Biochemist: The site on this ribosome recycling factor, from the Patescibacteria group, is a patch of strands and loops where a tryptophan and a few aliphatic side chains lie among polar and charged groups. How can a helical minibinder cover the greasy parts while satisfying their polar neighbors?

The target sequence is: MTYQDIIKRVTPELEELISRLSAEMIKMRTGRADPSLIADIKVNCFGQEFPLKQLAVVSASGQKEILIQPWDVSYLEPILSSLSRSSLGSGLSAEKNLIRLSLPPLTEEYRKNFLRILSEKTEEQRVVIRKIRERIWKEIQAGEKEGSIREDDKFRGKEELDKLVKKYNEKIEEMAEKKKKEVME

The starting binder, 66 residues long, is: SREAYDEYMERTERLYEHYSIEKGGIIAAYKKGKISREEAFKRLKKLFEKHRKKMEKAMRDYLRRQ

Predicted structure:
Amino acid sequence: MTYQDIIKRVTPELEELISRLSAEMIKMRTGRADPSLIADIKVNCFGQEFPLKQLAVVSASGQKEILIQPWDVSYLEPILSSLSRSSLGSGLSAEKNLIRLSLPPLTEEYRKNFLRILSEKTEEQRVVIRKIRERIWKEIQAGEKEGSIREDDKFRGKEELDKLVKKYNEKIEEMAEKKKKEVME
Amino acid sequence: SREAYDEYMERTERLYEHYSIEKGGIIAAYKKGKISREEAFKRLKKLFEKHRKKMEKAMRDYLRRQ
Repeated sequence: MTYQDIIKRVTPELEELISRLSAEMIKMRTGRADPSLIADIKVNCFGQEFPLKQLAVVSASGQKEILIQPWDVSYLEPILSSLSRSSLGSGLSAEKNLIRLSLPPLTEEYRKNFLRILSEKTEEQRVVIRKIRERIWKEIQAGEKEGSIREDDKFRGKEELDKLVKKYNEKIEEMAEKKKKEVME
Repeated sequence: SREAYDEYMERTERLYEHYSIEKGGIIAAYKKGKISREEAFKRLKKLFEKHRKKMEKAMRDYLRRQ
């Protein structure tokens, strides 16, 4: 087993880490318009409950507004009633059969807490990357001690490992910076 | 723009009118015994699918002009 073979196994682990962090960041609400915020809200329509997405077109319009156009005019009042009871109800308005949902500005307290949680999540992933690096470095060192990896290849393996770790730490920083910009606007 | 918004609103009003008229025709045919309950349901489902697509396209066209 070459040092290249050992390092090659690290990339899938790092990609899974990035994928999980990305999924967690998507769940962190930035106050931007996203139809998924309301698409699954249950609407009581004629004695039955339906998710909003089955009753209307739900689309983002800009960064702070969601447009809702019922499929049928008879759904307008049930939709308004159900959304008015939600935490977003103060931002509702309607003209004819088009519903506008204006998202409220984020409070400074919310923004500060958001940034704290983001920092914690990104640091947790940097710790995992450090543990992966330590494990792989130990595998390379063991290979040299057993004679399957030459001393100069151990050094080359360390350099490739450190480049890979740096690459993924930079990806985490880019993801975090993008998310920070979204919440600060 | 105001022009795009006004065109969108007029387009959706026409879509609602057309949908209402077609739906009423199917229901009337069922009530007169011209078609079965199962046939009426099939036609209503197909009508709704066409209507949904037209409403979605209207919204996409409006948002594209923003």

Structural biologist: All the structures and binding outcomes here are computed, not measured. The binder's first helix lies along target Gln69, Asp72 and the stretch from Glu95 to Leu98. Its second runs from target Trp71 to the strands bearing Val57, Ser61 and Leu67. We compare each variant with the parent sequence, meaning the best design up to that point.

Biochemist: Do the binder substitutions Met9→Leu and Phe41→Leu loosen its hold on the target?

Structural biologist: No, the predicted hold becomes much firmer, and this variant becomes the parent sequence. In the first helix, Leu9 keeps methionine's contacts with target Lys96 and Leu98 and adds Glu95. Binder Tyr5 now reaches target Leu98, while binder Glu13 trades its salt bridge with Lys96 for a hydrogen bond to Asn97. A branched, less flexible leucine may fit this patch better. Position 41, in the second helix, has no lasting target contact either way, but its contribution cannot be separated out.

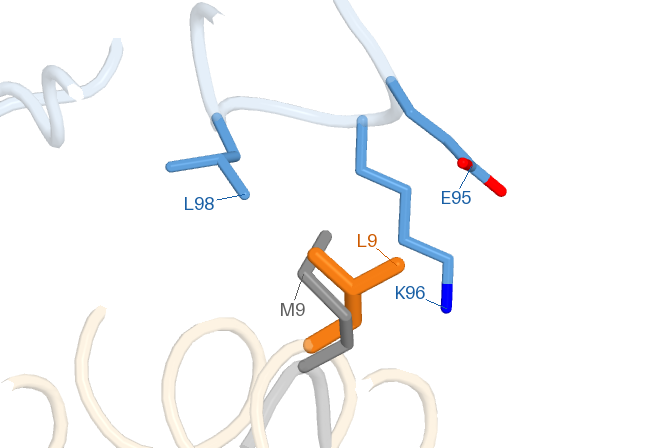
Met9→Leu beside target Glu95, Lys96 and Leu98, with the old side chain gray, the new one orange and target residues blue. Here and below, any dashes link polar atoms that lie close in one sampled model; some don't hold up in repeat predictions, and the text doesn't count them.

Biochemist: I need a binder at least as good as the parent sequence. Does Thr12→His with Leu63→Tyr clear that bar?

Structural biologist: No, it is predicted to fall far short, with no reliable placement on the target. In the parent, Thr12 rests against target Gln69, and Leu63, near the end of the second helix, against Ser61. Both replacements bring larger rings, so crowding at either spot is plausible.

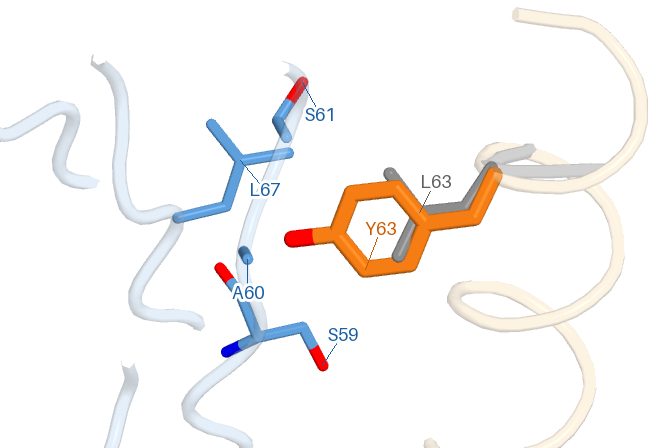
Leu63→Tyr, laid onto the parent's pose, near target Ser59, Ala60, Ser61 and Leu67.

Biochemist: How does Leu63→Pro alone compare with the parent sequence in affinity?

Structural biologist: Its predicted affinity is far lower, and the binding arrangement becomes uncertain. Proline lacks leucine's reach toward target Ser61, and also the backbone NH a helix needs. It may distort the neighboring turn, where binder Met59 and Tyr62 meet target Leu67.

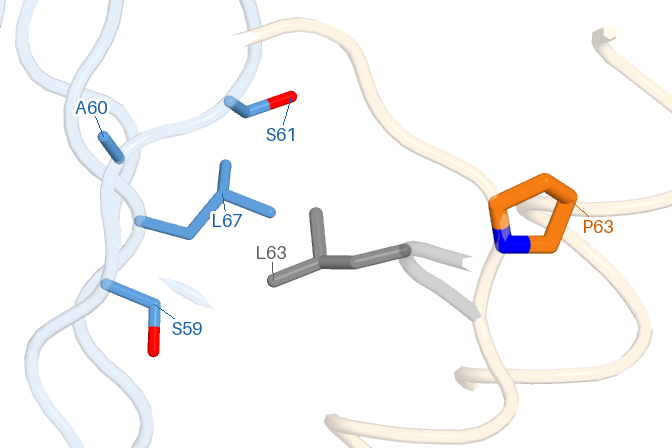
Leu63→Pro, overlaid on the parent's pose, with target Ser59, Ala60, Ser61 and Leu67.

Biochemist: Do Phe48→Leu and Tyr62→Ile compromise recognition of the target?

Structural biologist: Yes, predicted recognition is badly compromised, and no convincing complex emerges. These second-helix rings ordinarily cover target Trp71 and Leu67, respectively. The replacements remain hydrophobic but offer less surface, and β-branched isoleucine suits a helix less well. Either could be responsible.

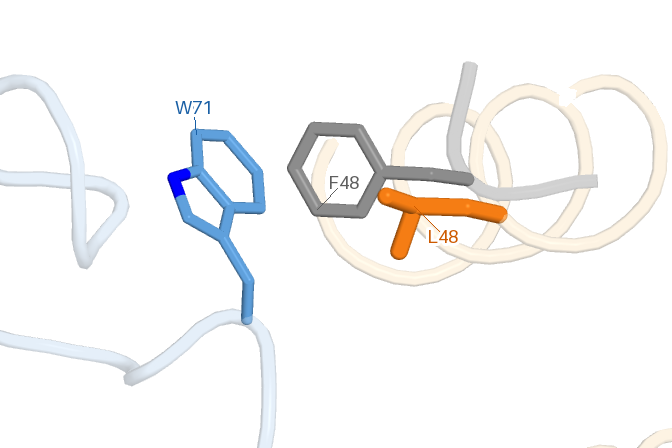
Phe48→Leu next to target Trp71.

Biochemist: Can Glu13→Arg with Arg52→Phe be regarded as beneficial for engaging the target?

Structural biologist: No, the pair is predicted to be highly detrimental, leaving the binder's position unresolved. Glu13 touches target Lys96 and hydrogen-bonds to Asn97, so arginine there would bring a positive charge close to a lysine. Arg52 lies against target Trp71, and a rigid phenyl ring may not follow the indole as a flexible, cationic side chain can.

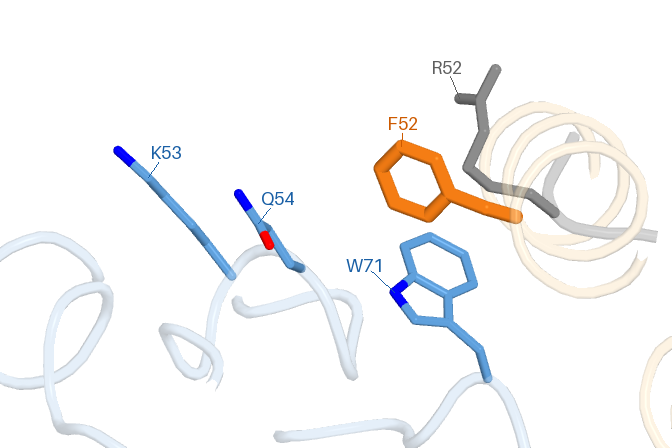
Arg52→Phe with target Lys53, Gln54 and Trp71.

Biochemist: Would Lys23→Gln together with Tyr62→Arg disrupt binding?

Structural biologist: Yes, predicted binding is severely disrupted, with no trustworthy docking. Neutral glutamine cannot preserve the salt bridge from binder Lys23 to target Asp72, and arginine puts a charge where Tyr62 covers the nonpolar target Leu67. Both look unfavorable chemically, though I cannot divide the loss between them.

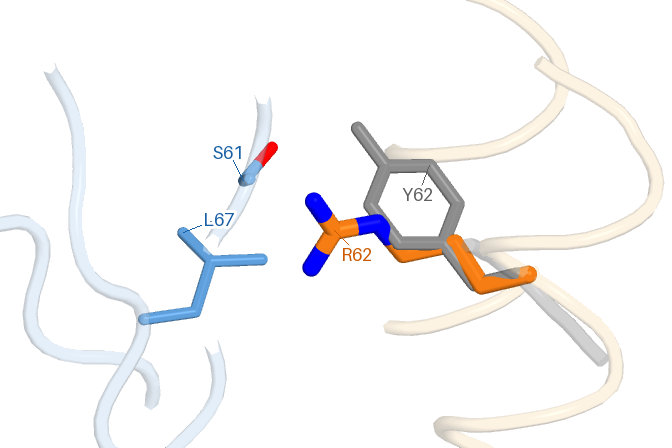
Tyr62→Arg, placed on the parent's pose, beside target Ser61 and Leu67.

Biochemist: Do Leu9→Met and Tyr19→Phe reduce how well the binder holds on?

Structural biologist: Yes, the predicted hold is greatly reduced, and no binding mode is well supported. Position 9 gives up the leucine that touches target Glu95, Lys96 and Leu98, yet the starting design docks with methionine there. That raises suspicion about the hydroxyl of Tyr19, in the first helix. However, Tyr19 only grazes target Trp71 and Asp72, so its contacts do not explain so large an effect.

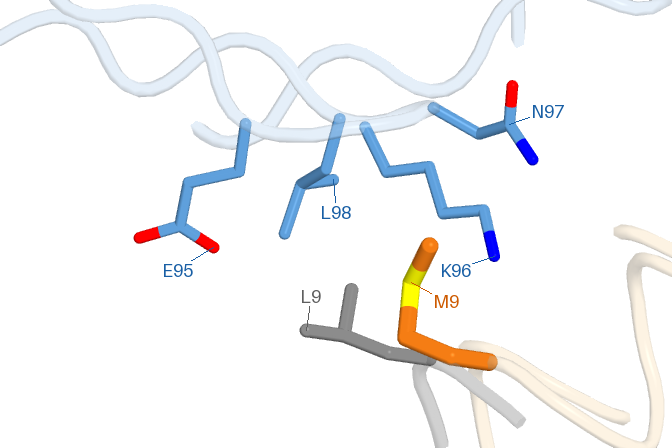
Leu9→Met among target Glu95, Lys96, Asn97 and Leu98.

Biochemist: Does the variant with Phe48→Gly and Met55→Phe at least equal the parent sequence?

Structural biologist: No, it falls far short in the predictions, although it still docks. Gly48 scarcely reaches target Trp71, while Phe55, in the second helix, touches Gln69 and Trp71 as methionine does. Binder Glu56 also loses Trp71, and binder Glu13 loses its hydrogen bond to Asn97. The tryptophan seems less well enclosed, and glycine may weaken the helix too.

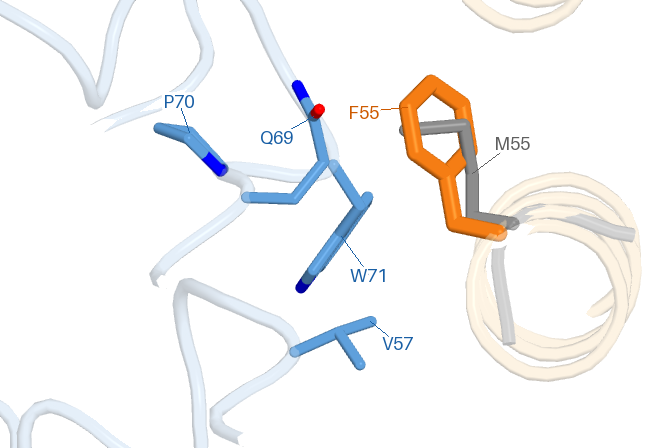
Met55→Phe with target Val57, Gln69, Pro70 and Trp71.

Biochemist: Where does the affinity of Tyr8→Phe with Tyr19→Ile stand against the parent sequence?

Structural biologist: It is predicted to be far lower, with no dependable bound structure. Tyr8, in the first helix, leans on target Gln69 and Leu98 and hydrogen-bonds to Gln69, which phenylalanine's side chain cannot do. Tyr19 is also replaced again, so it may matter more than its faint contacts suggest, though neither variant isolates it.

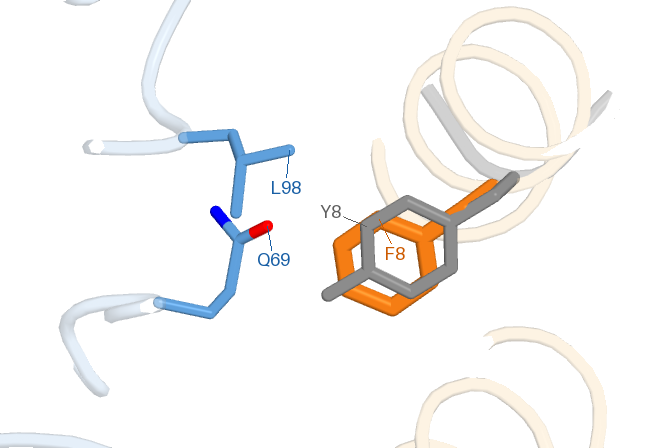
Tyr8→Phe, superposed on the parent's pose, near target Gln69 and Leu98.

Biochemist: Does Glu49→Ala impair recognition of the target?

Structural biologist: No, predicted recognition improves, and this variant becomes the parent sequence, retaining Leu9 and Leu41. Neither residue at position 49 makes a lasting target contact, so the contacts offer no explanation. Alanine favors helices and might steady the second helix beside Phe48, but that is an inference.

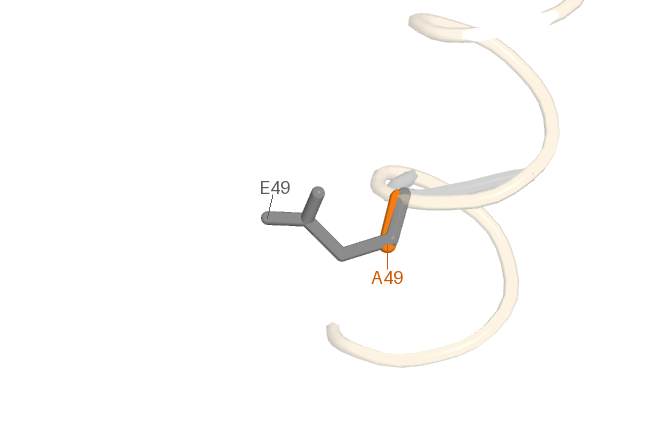
Glu49→Ala, with no target residue close enough to be drawn.

Biochemist: Is His51→Asp beneficial for engagement of the target?

Structural biologist: No, it is predicted to be very detrimental, and the binder no longer docks convincingly. His51, in the second helix, hydrogen-bonds to the backbone of target Trp71. Aspartate is shorter, normally cannot donate a hydrogen bond from its side chain, and brings negative charge near target Asp72. As a lone substitution, it makes a good case for histidine here.

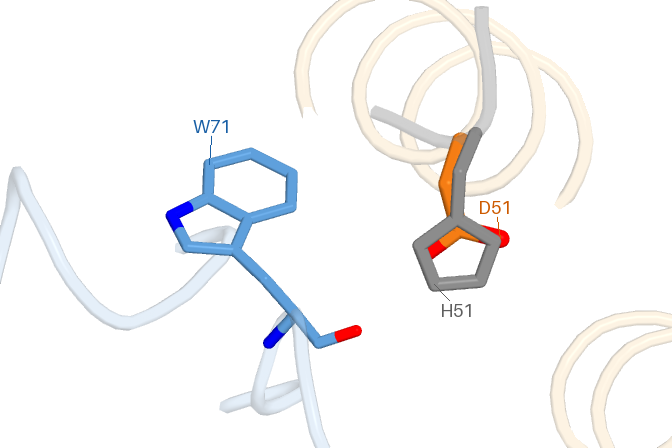
His51→Asp beside target Trp71.

Biochemist: Would Leu9→Arg with Lys23→Arg disturb binding?

Structural biologist: Yes, binding is predicted to weaken, though the complex still forms. Arg23 preserves the salt bridge to target Asp72, but Arg9 touches only Lys96, giving up Glu95 and Leu98. Binder Tyr8 loses Leu98, Thr12 loses Gln69, and the hydrogen bond from Tyr5 shifts to the backbone of target Glu95. New contacts from binder Tyr16 to Trp71 and Tyr62 to Arg100 apparently do not compensate. I suspect poorer packing around position 9, although Arg23 could contribute.

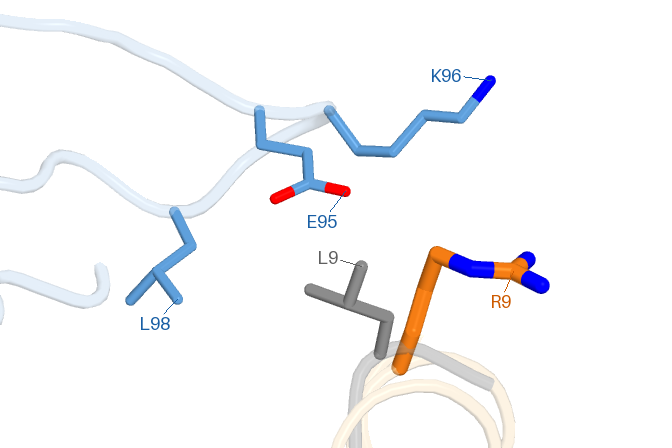
Leu9→Arg with target Glu95, Lys96 and Leu98.

Biochemist: Do Phe48→Tyr and Met55→Phe weaken the binder's grip?

Structural biologist: Yes, the predicted grip is much weaker, and the placement is unreliable. Both parent residues contact target Trp71, with Met55 also touching Gln69. An added hydroxyl and a rigid ring may overcrowd that space. Phe55 does dock alongside Gly48, which would leave more room, but neither pairing shows its effect alone.

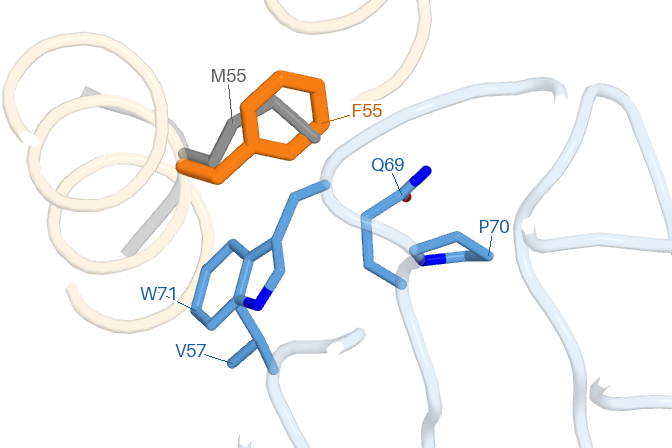
Met55→Phe, from the variant that also carries Tyr48, near target Val57, Gln69, Pro70 and Trp71.

Biochemist: Is the Ser20→Gly variant at least as good as the parent sequence?

Structural biologist: Yes, it roughly matches it in the predictions, but without a gain we keep serine. Position 20, in the first helix, has no persistent target contact with either residue, which fits this tolerance.

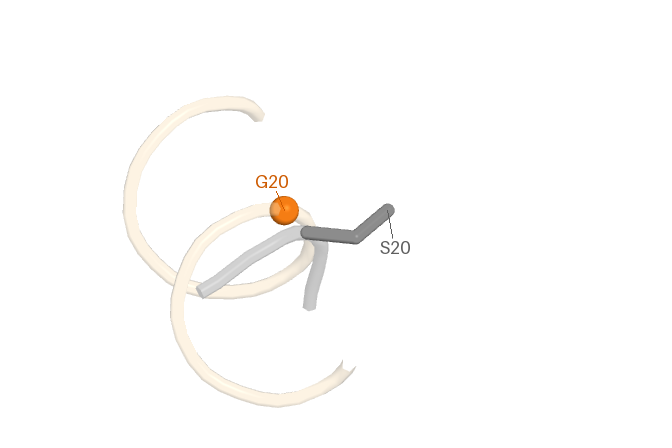
Ser20→Gly, with no target residue near enough to show.

Biochemist: How does Tyr8→Val with Glu13→Ala compare with the parent sequence in affinity?

Structural biologist: Its predicted affinity falls short, though it remains docked. Neither short side chain keeps a steady contact, so position 8 gives up target Gln69 and Leu98, and position 13 gives up Lys96 and Asn97. Binder Met59 shifts from target Ser59 to Gln69. Since docking survives without either hydrogen bond, their loss alone probably does not explain the more drastic results with Phe8 or Arg13 and their accompanying substitutions.

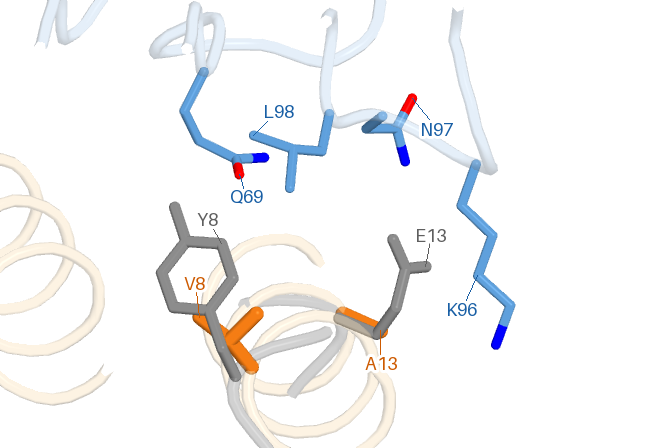
Tyr8→Val and Glu13→Ala with target Gln69, Lys96, Asn97 and Leu98.

Biochemist: Which design comes out best overall?

Structural biologist: The one carrying Met9→Leu, Phe41→Leu and Glu49→Ala. It has a confidently modelled interface and is predicted to bind far better than the starting design.

Its sequence is: SREAYDEYLERTERLYEHYSIEKGGIIAAYKKGKISREEALKRLKKLFAKHRKKMEKAMRDYLRRQ

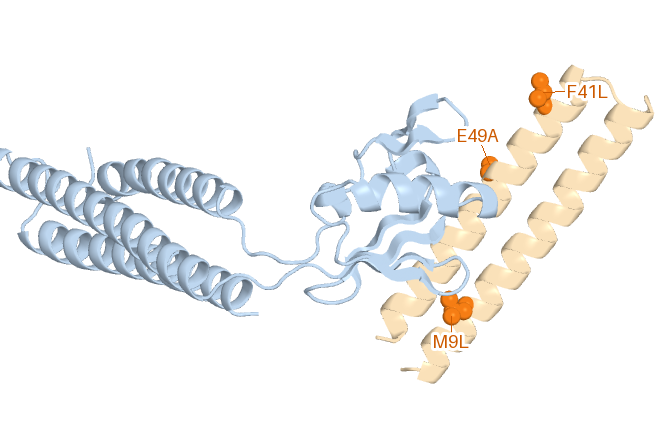
The final complex, with the target pale blue, the binder pale orange and side chains that differ from the start as orange spheres.

Biochemist: What does this target want from a binder?

Structural biologist: On the first helix, the predictions favor a compact hydrophobic Leu9, with Tyr5 and Tyr8, against target Leu98. Polar partners surround it: binder Arg2 and Tyr5 engage target Glu95, Tyr8 and Tyr16 hydrogen-bond to Gln69, Glu13 to Asn97, and a positive residue at 23 pairs with Asp72. Tyr16 also bonds to the backbone of target Pro70, though it is never varied.

On the second helix, they favor enclosing target Trp71 with aromatic Phe48, flexible Met55 and the long side chains of Arg52 and Glu56, while His51 bonds to its backbone. Met59, Tyr62 and Leu63 cover the strands, and Ala49 helps without touching the target.

The clearest things to avoid are aspartate at 51 and proline at 63. With less certainty, because the substitutions come in pairs, the predictions also discourage charge at 9 or 62, added bulk around Trp71, trimming the contacting aromatic rings and replacing Tyr19.